# Mutations at a nanobody interface with the Replication protein A 14 kDa subunit

The binder, a nanobody, covers a patch of the Replication protein A 14 kDa subunit from Heteroscleromorpha where a helical segment, a strand and a loop come together. The patch combines nonpolar side chains with an aspartate and exposed backbone groups. All structures and binding outcomes here are predictions from a modeled interface, not measurements.

Target sequence: MDGPKTRVNFSMLPKHAGQYVCVVGKNLGVGPGGMTLSLETSDQQKMTAHFSKPQKDPLSAYVELVGKVGPDLSLQVERAVSFGSEFDLDAYNEVVQLSAQLPAIFPSSSY

Starting binder sequence: EVQLVESGGGLVQAGGSLRLSCVASGIIVELAAMAWYRQPPGNERDWVATIYRDFIKYADSVKGRFTVSRDNAKNTLYLQMNSLEPEDTATYYCWDTNNDIWGQGTLVTVSS

Computed backbone of the complex, before any changes:
Amino acid sequence: MDGPKTRVNFSMLPKHAGQYVCVVGKNLGVGPGGMTLSLETSDQQKMTAHFSKPQKDPLSAYVELVGKVGPDLSLQVERAVSFGSEFDLDAYNEVVQLSAQLPAIFPSSSY
Amino acid sequence: EVQLVESGGGLVQAGGSLRLSCVASGIIVELAAMAWYRQPPGNERDWVATIYRDFIKYADSVKGRFTVSRDNAKNTLYLQMNSLEPEDTATYYCWDTNNDIWGQGTLVTVSS
């Protein structure tokens, strides 16, 4: 189990290429074969998340993904957690933006 | 609907050059996270390059030989391939990483 992971939105992904991050977003659907998830990030971008195994259990409308940022700015998912049918992504994005500006005040998340 | 169409592939001698194009509709290439992939015959699809805003990254195998760029007026993504080697033989695809949309591919064959 790795240590705490930085919570990010899509705009922050280039700075974290090759690193593990935590992304919370809206589940837009699982792709063919259950190997991908389309996610709407808190800054209203779409991203592709890849699973190492077919995702058989349904994920809720809002999810937390922990994974490694690929060189193509997709996410190789290590762990997915359902956050239910309601979540304040705008508030989450404000916290993520503040943590990027003030890293000494905002500790990295753990999963 | 997002559509991506690759072109510019063909047969080229080793050491030669080609420029591939990916014409997009339904997205604005200037604002998108776009990638090039290639699939050698009988093999899996390999990442080649990514461009997103001012972020550009290349696979080690092509670094220094390949250059990705955009023409925003034509809404087109390019891959300039120089010093081609037989190992670069593949079908080349562009990918819209935001929408998970692939083009149909363009074949590049590099003869020795």
């Amino acid at each position: 189990m790795d240590g705490p992971k930085t919570r990010v939105n899509f705009s922050m992904l280039p700075k974290h290429a090759g690193q593990y991050v935590c992304v919370v977003g809206k589940n837009l659907g699982v792709g063919p074969g259950g190997m991908t998830l389309s996610l709407e990030t808190s800054d209203q971008q779409k991203m592709t998340a890849h699973f190492s195994k077919p995702q058989k259990d349904p994920l809720s409308a809002y999810v937390e993904l922990v994974g490694k940022v690929g060189p193509d700015l997709s996410l190789q998912v290590e762990r997915a957690v359902s956050f239910g049918s309601e979540f304040d992504l705008d508030a989450y994005n404000e916290v993520v933006q503040l943590s990027a500006q003030l890293p000494a005040i905002f500790p990295s998340s753990s999963y | 609907e997002v559509q991506l169409v690759e072109s510019g592939g063909g047969l080229v001698q080793a050491g030669g050059s080609l420029r591939l194009s990916c014409v997009a509709s339904g997205i604005i290439v200037e604002l998108a996270a776009m990638a090039w992939y290639r699939q050698p015959p009988g093999n899996e699809r390999d990442w080649v390059a990514t461009i997103y805003r001012d972020f550009i990254k290349y696979a080690d195998s092509v670094k220094g030989r390949f250059t990705v760029s955009r023409d925003n007026a034509k809404n087109t993504l390019y891959l300039q391939m120089n010093s081609l080697e037989p190992e670069d033989t593949a079908t080349y695809y562009c990918w819209d990483t935001n929408n998970d949309i692939w083009g149909q591919g363009t074949l590049v064959t590099v003869s020795s």

Numbering is sequential along each chain and follows no antibody scheme. In the starting model, binder CDR2 residues Y52 and F55 cover a nonpolar surface formed by target F10, P14 and L73. Binder Y37, W47 and T50 meet the target loop at P71 and D72, while CDR3 runs along the target strand at K46 and T48. Every mutation is in the binder, and each design is built on and compared with the baseline, the best design up to that point.

## T50->N

T50->N is predicted to weaken affinity greatly. In the baseline, binder T50 hydrogen-bonds to the backbone of target P71 and rests against target D72. With asparagine, the binder has no reliable modeled placement. Asparagine is also polar, so the likely difficulty is geometry: it lacks threonine's beta branch and holds its polar atoms farther out. T50 stays.

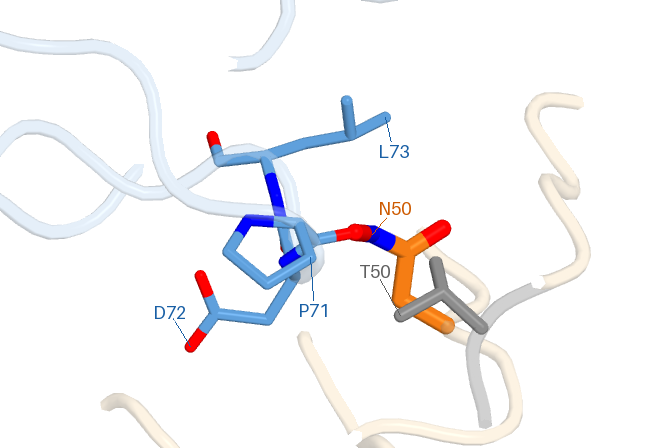
Binder T50->N near target P71, D72 and L73, with the old side chain in gray, the new one in orange and target residues in blue. In every panel, a dashed line is a polar contact in that particular model; the discussion ignores those that don't recur across predictions.

## Y52->V + R53->S

After Y52->V + R53->S, the binder is expected to bind far more loosely. Binder Y52 lies against target F10, P14 and L73, whereas binder R53 has no consistent partner. The variant cannot be placed with confidence. Valine may be too small to span this nonpolar surface, although the paired change does not isolate that effect. Neither mutation is kept.

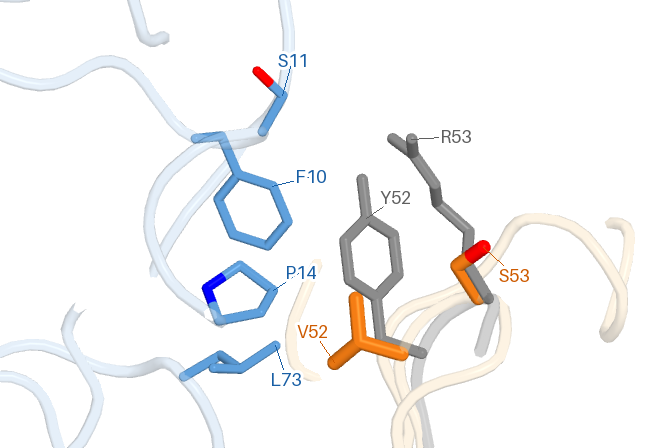
Binder Y52->V + R53->S, laid onto the baseline pose, near target F10, S11, P14 and L73.

## K57->E

Introducing K57->E gives much looser predicted binding. Binder K57, in CDR2, only grazes target P71, yet glutamate leaves the complex without a well-defined arrangement. So slight a contact does not explain the loss. One possibility is that a negative charge is unfavorable near the loop carrying target D72. The baseline is unchanged.

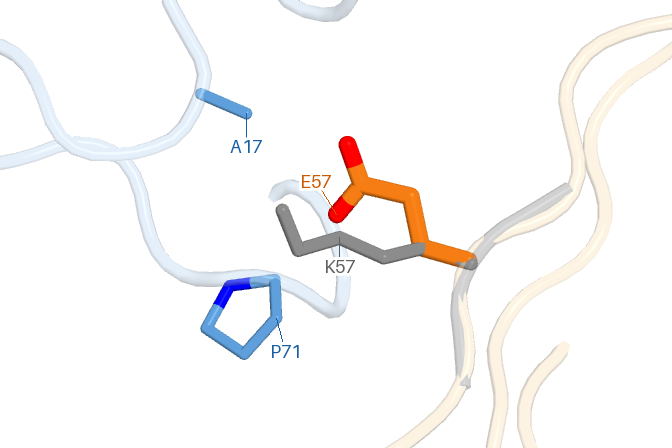
Binder K57->E, laid onto the baseline pose, near target A17 and P71.

## R53->G

Against the baseline, the computed effect of R53->G on binding is about neutral. Neither arginine nor glycine at this CDR2 position keeps a contact with the target, which suggests that the side chain contributes little. The mutation is not carried forward.

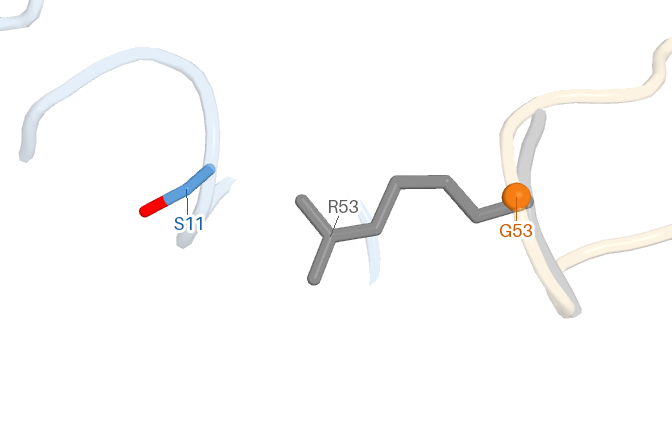
Binder R53->G, shown with target S11.

## Y52->W + K57->L

Y52->W + K57->L is predicted to improve affinity greatly. Binder W52 keeps the contacts with target F10, P14 and L73 and also reaches S11. Binder L57 settles against target P71, which lysine only brushed. Elsewhere, binder T97 gains a hydrogen bond to the backbone of target D72, and binder A33 loses contact with target F10.

The larger indole plausibly covers the nonpolar surface more fully, and leucine suits a proline ring, but their contributions cannot be separated. This design becomes the baseline.

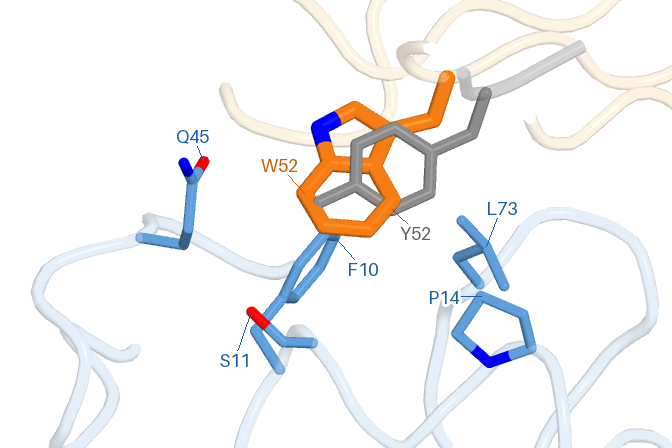
Binder Y52->W near target F10, S11, P14, Q45 and L73.

## N98->Q

After N98->Q, the binder is expected to bind more tightly. Binder N98, in CDR3, lies against target K46 and hydrogen-bonds to its backbone. Glutamine preserves these interactions, adds a hydrogen bond to target Q45 and touches target F10. Its extra methylene probably provides the reach to engage strand and helix together. Q98 joins the baseline.

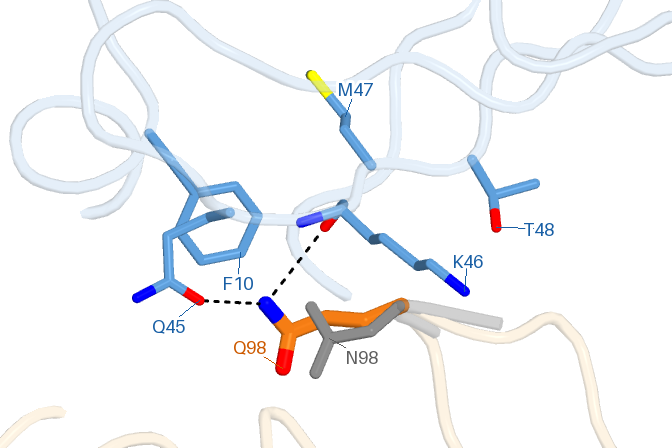
Binder N98->Q near target F10, Q45, K46, M47 and T48.

## Q98->S + N99->L

Introducing Q98->S + N99->L gives much looser predicted binding. Binder S98 still touches target K46 but loses the hydrogen bonds to its backbone and to target Q45, along with the contact with target F10. Binder N99 hydrogen-bonds to target K46, whereas leucine finds no lasting partner. Binder W95 also parts from target H50, and binder T97 from target D72. Together the mutations appear to loosen CDR3 as a whole, and both are discarded.

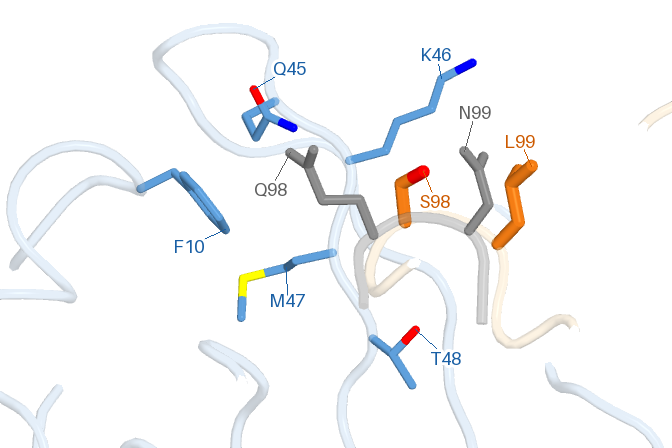
Binder Q98->S + N99->L near target F10, Q45, K46, M47 and T48.

## F55->R + T97->E

Against the baseline, the computed effect of F55->R + T97->E on binding is strongly negative. Binder F55 covers target P14 and L73, while binder T97 hydrogen-bonds through its backbone to target T48 and engages target D72. The variant has no dependable placement. Arginine would bring charge to a nonpolar surface, and glutamate would sit beside an aspartate, so either could be responsible. The baseline stands.

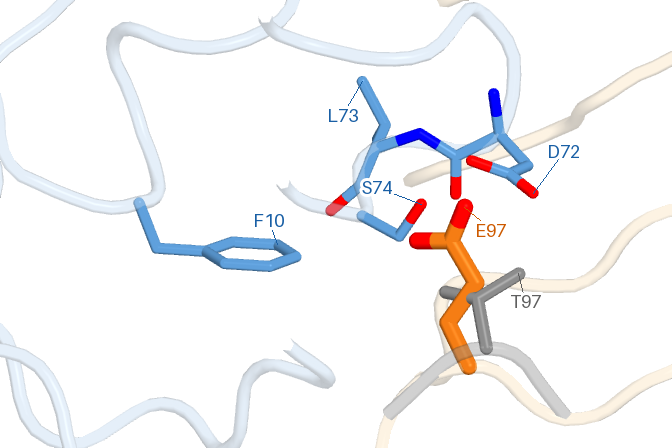
Binder T97->E, laid onto the baseline pose, near target F10, D72, L73 and S74.

## T97->V

T97->V is predicted to leave affinity about as it is. Valine retains the binder's backbone hydrogen bond to target T48 and the packing against target D72, but loses the hydrogen bond to the D72 backbone. Since valine closely matches threonine in shape, fit seems to matter more here than the hydroxyl. The baseline keeps T97.

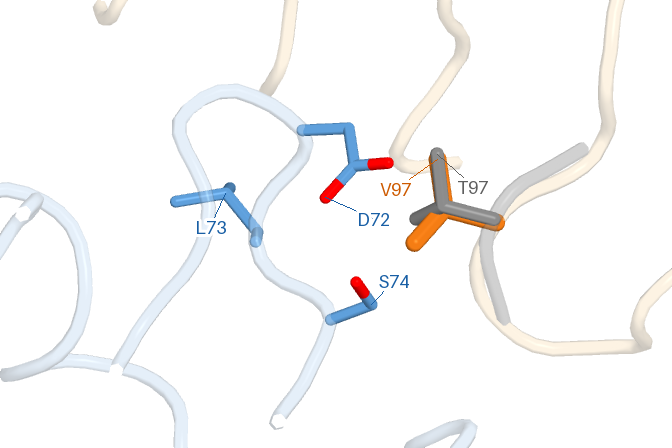
Binder T97->V near target D72, L73 and S74.

## T50->A + F55->V

After T50->A + F55->V, the binder is expected to bind far more loosely. Binder A50 loses threonine's hydrogen bond to target P71 and its contact with target L73, and only skims target P71 and D72. Binder V55 reaches target P14 but not L73. Binder W52 also loses target P14 and binder L57 loses target P71, although binder A33 regains target F10. Shrinking both side chains probably unsettles CDR2, and neither change is kept.

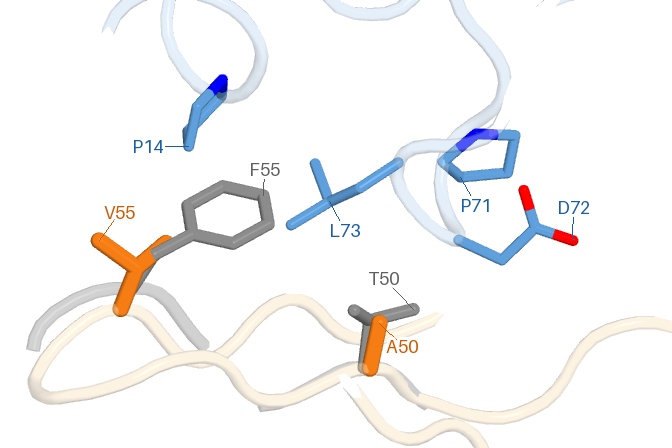
Binder T50->A + F55->V near target P14, P71, D72 and L73.

## T50->Y

Introducing T50->Y gives much looser predicted binding. Binder T50 fits against target P71, D72 and L73, and with tyrosine no convincing complex emerges. The ring is probably too large for this space, and its hydroxyl too distant to replace threonine's bond to the target backbone. T50 is retained.

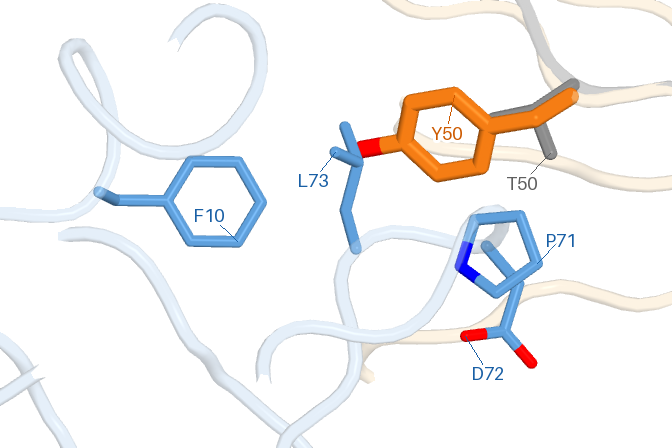
Binder T50->Y, laid onto the baseline pose, near target F10, P71, D72 and L73.

## N99->Y

Against the baseline, the computed effect of N99->Y on binding is strongly negative. Binder N99 hydrogen-bonds to target K46, whereas tyrosine merely lies against it. The bond also disappears in the earlier design containing leucine here, consistent with a preference for a compact polar partner for the lysine. N99 stays.

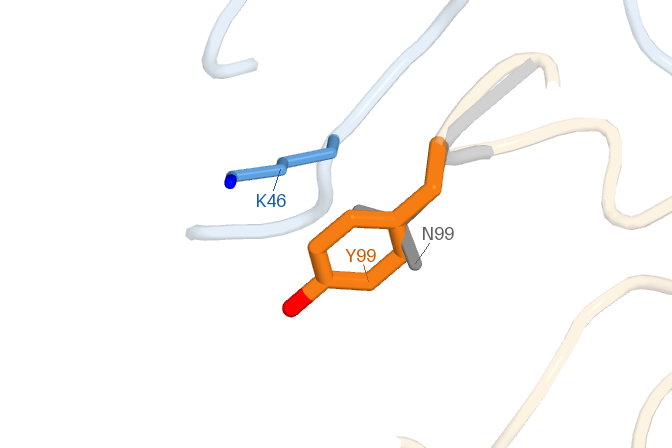
Binder N99->Y beside target K46.

## T97->I

T97->I is predicted to weaken affinity greatly. Like valine, isoleucine keeps the backbone hydrogen bond to target T48 and the packing against target D72 while losing the bond to the D72 backbone. Binder A33 gains contact with target F10. These contacts do not explain why isoleucine fares so much worse than valine, though its extra carbon may crowd the site. The mutation is dropped.

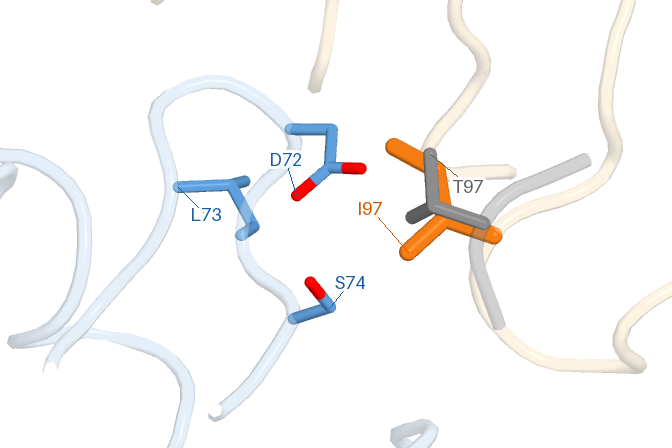
Binder T97->I near target D72, L73 and S74.

## T50->F + W95->Q

After T50->F + W95->Q, the binder is expected to bind far more loosely, and its position on the target becomes uncertain. Phenylalanine cannot reproduce the hydrogen bond from binder T50 to target P71, and glutamine removes the CDR3 ring that lies against target H50 and D72. The result resembles T50->Y, suggesting crowding at binder position 50, but W95->Q may also contribute. The baseline is unchanged.

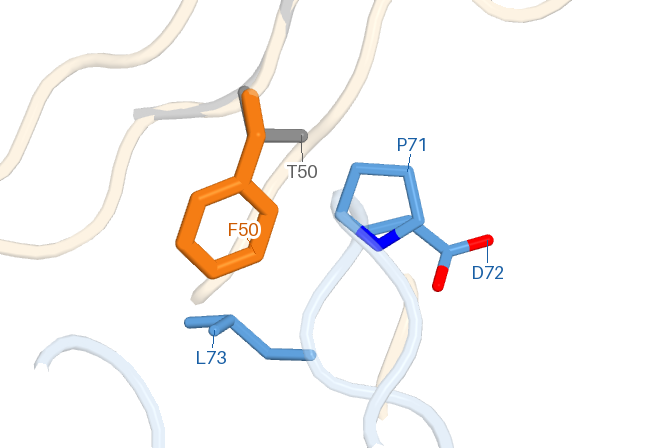
Binder T50->F, laid onto the baseline pose, near target P71, D72 and L73.

## W95->Y

Introducing W95->Y gives tighter predicted binding. Binder W95 presses against target H50 and D72, whereas tyrosine makes only glancing contact with them and with target T48. Meanwhile, the backbone of binder Q98 gains a hydrogen bond to target T48. The smaller ring may let CDR3 sit more closely along the strand, which would make the benefit indirect. Y95 joins the baseline.

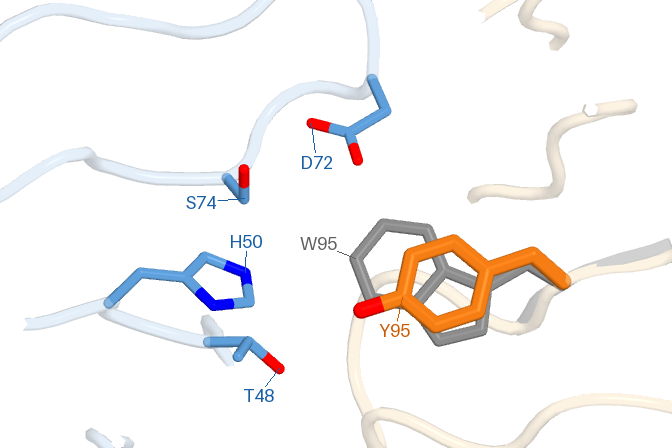
Binder W95->Y near target T48, H50, D72 and S74.

## L57->Y

Against the baseline, the computed effect of L57->Y on binding is about neutral. Tyrosine keeps leucine's contact with target P71 and adds a hydrogen bond to its backbone, but binder F55 loses contact with target L73. The gain and loss may offset each other. L57 is retained.

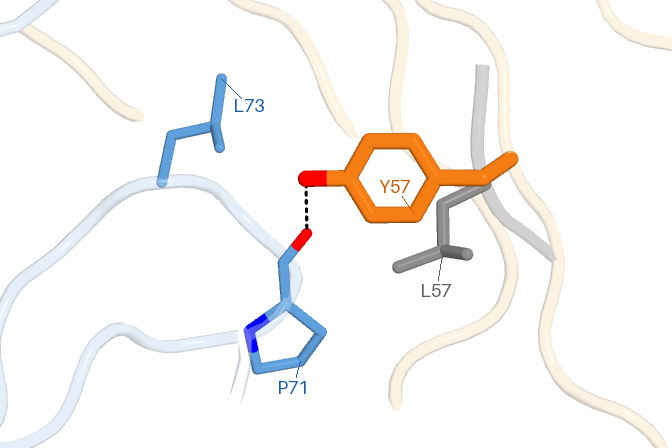
Binder L57->Y near target P71 and L73.

## F55->H

F55->H is predicted to leave affinity largely unchanged. Histidine keeps phenylalanine's contact with target P14 but gives up target L73. Binder W52 gains contact with target Q45, while binder L57 loses target P71. A smaller, more polar ring seems adequate against the helix proline. The baseline keeps F55.

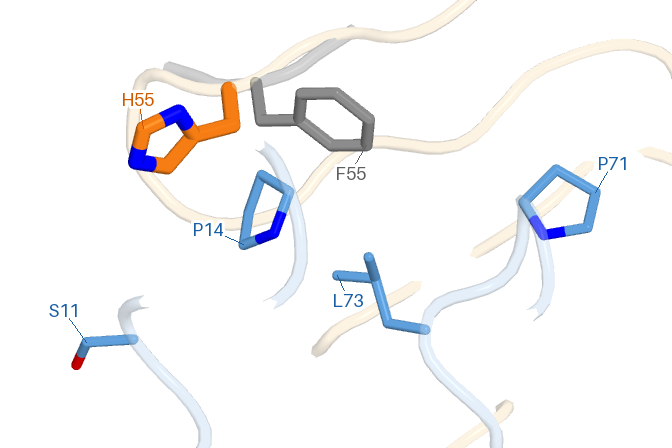
Binder F55->H near target S11, P14, P71 and L73.

## F55->Y

After F55->Y, the binder is expected to bind much as before. Tyrosine covers target P14 and L73 just as phenylalanine does, and its hydroxyl makes no new bond to the target. The shared ring probably does the work, and the mutation is not adopted.

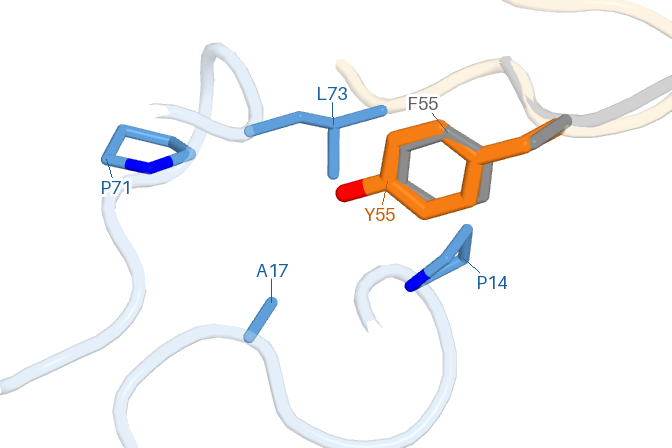
Binder F55->Y near target P14, A17, P71 and L73.

## Y52->W + K57->L + W95->Y + N98->Q

The best design overall carries these four mutations and is predicted to bind far better than the starting binder, with a confidently modeled interface.

Final binder sequence: EVQLVESGGGLVQAGGSLRLSCVASGIIVELAAMAWYRQPPGNERDWVATIWRDFILYADSVKGRFTVSRDNAKNTLYLQMNSLEPEDTATYYCYDTQNDIWGQGTLVTVSS

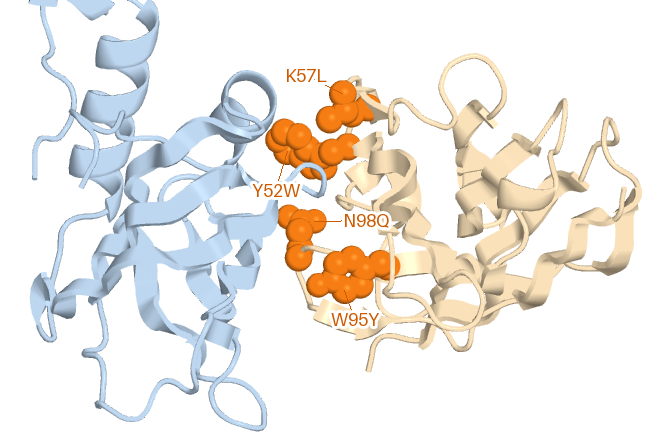
The whole final complex, with the target in pale blue, the binder in pale orange and side chains that differ from the start as orange spheres.

## What the predictions favor at this surface

Over target F10, P14 and L73, the predictions favor aromatic rings: tryptophan at binder position 52 and phenylalanine, tyrosine or histidine at 55. Against target P71, leucine or tyrosine suits binder position 57, although the gain from W52 and L57 is established only for the pair. Binder position 53 tolerates losing its side chain.

At the target loop, they favor small, beta-branched residues. Binder position 50 does best with threonine, which bonds to the backbone of target P71, and binder position 97 accepts threonine or valine beside target D72. Binder framework residues Y37 and W47 also contact this loop but are untested.

Along the target strand, they favor hydrogen bonding, with glutamine at binder position 98 reaching target Q45, K46 and T48, and asparagine at binder position 99 meeting target K46. Tyrosine is preferred to tryptophan at binder position 95, despite making lighter contact.

The single mutations argue against asparagine or tyrosine at binder position 50, glutamate at 57, isoleucine at 97 and tyrosine at 99. Less directly, the paired mutations argue against replacing the rings at 52 and 55 with valine, placing charges at 55 and 97, removing the hydroxyl at 50, and giving up the amides at 98 and 99.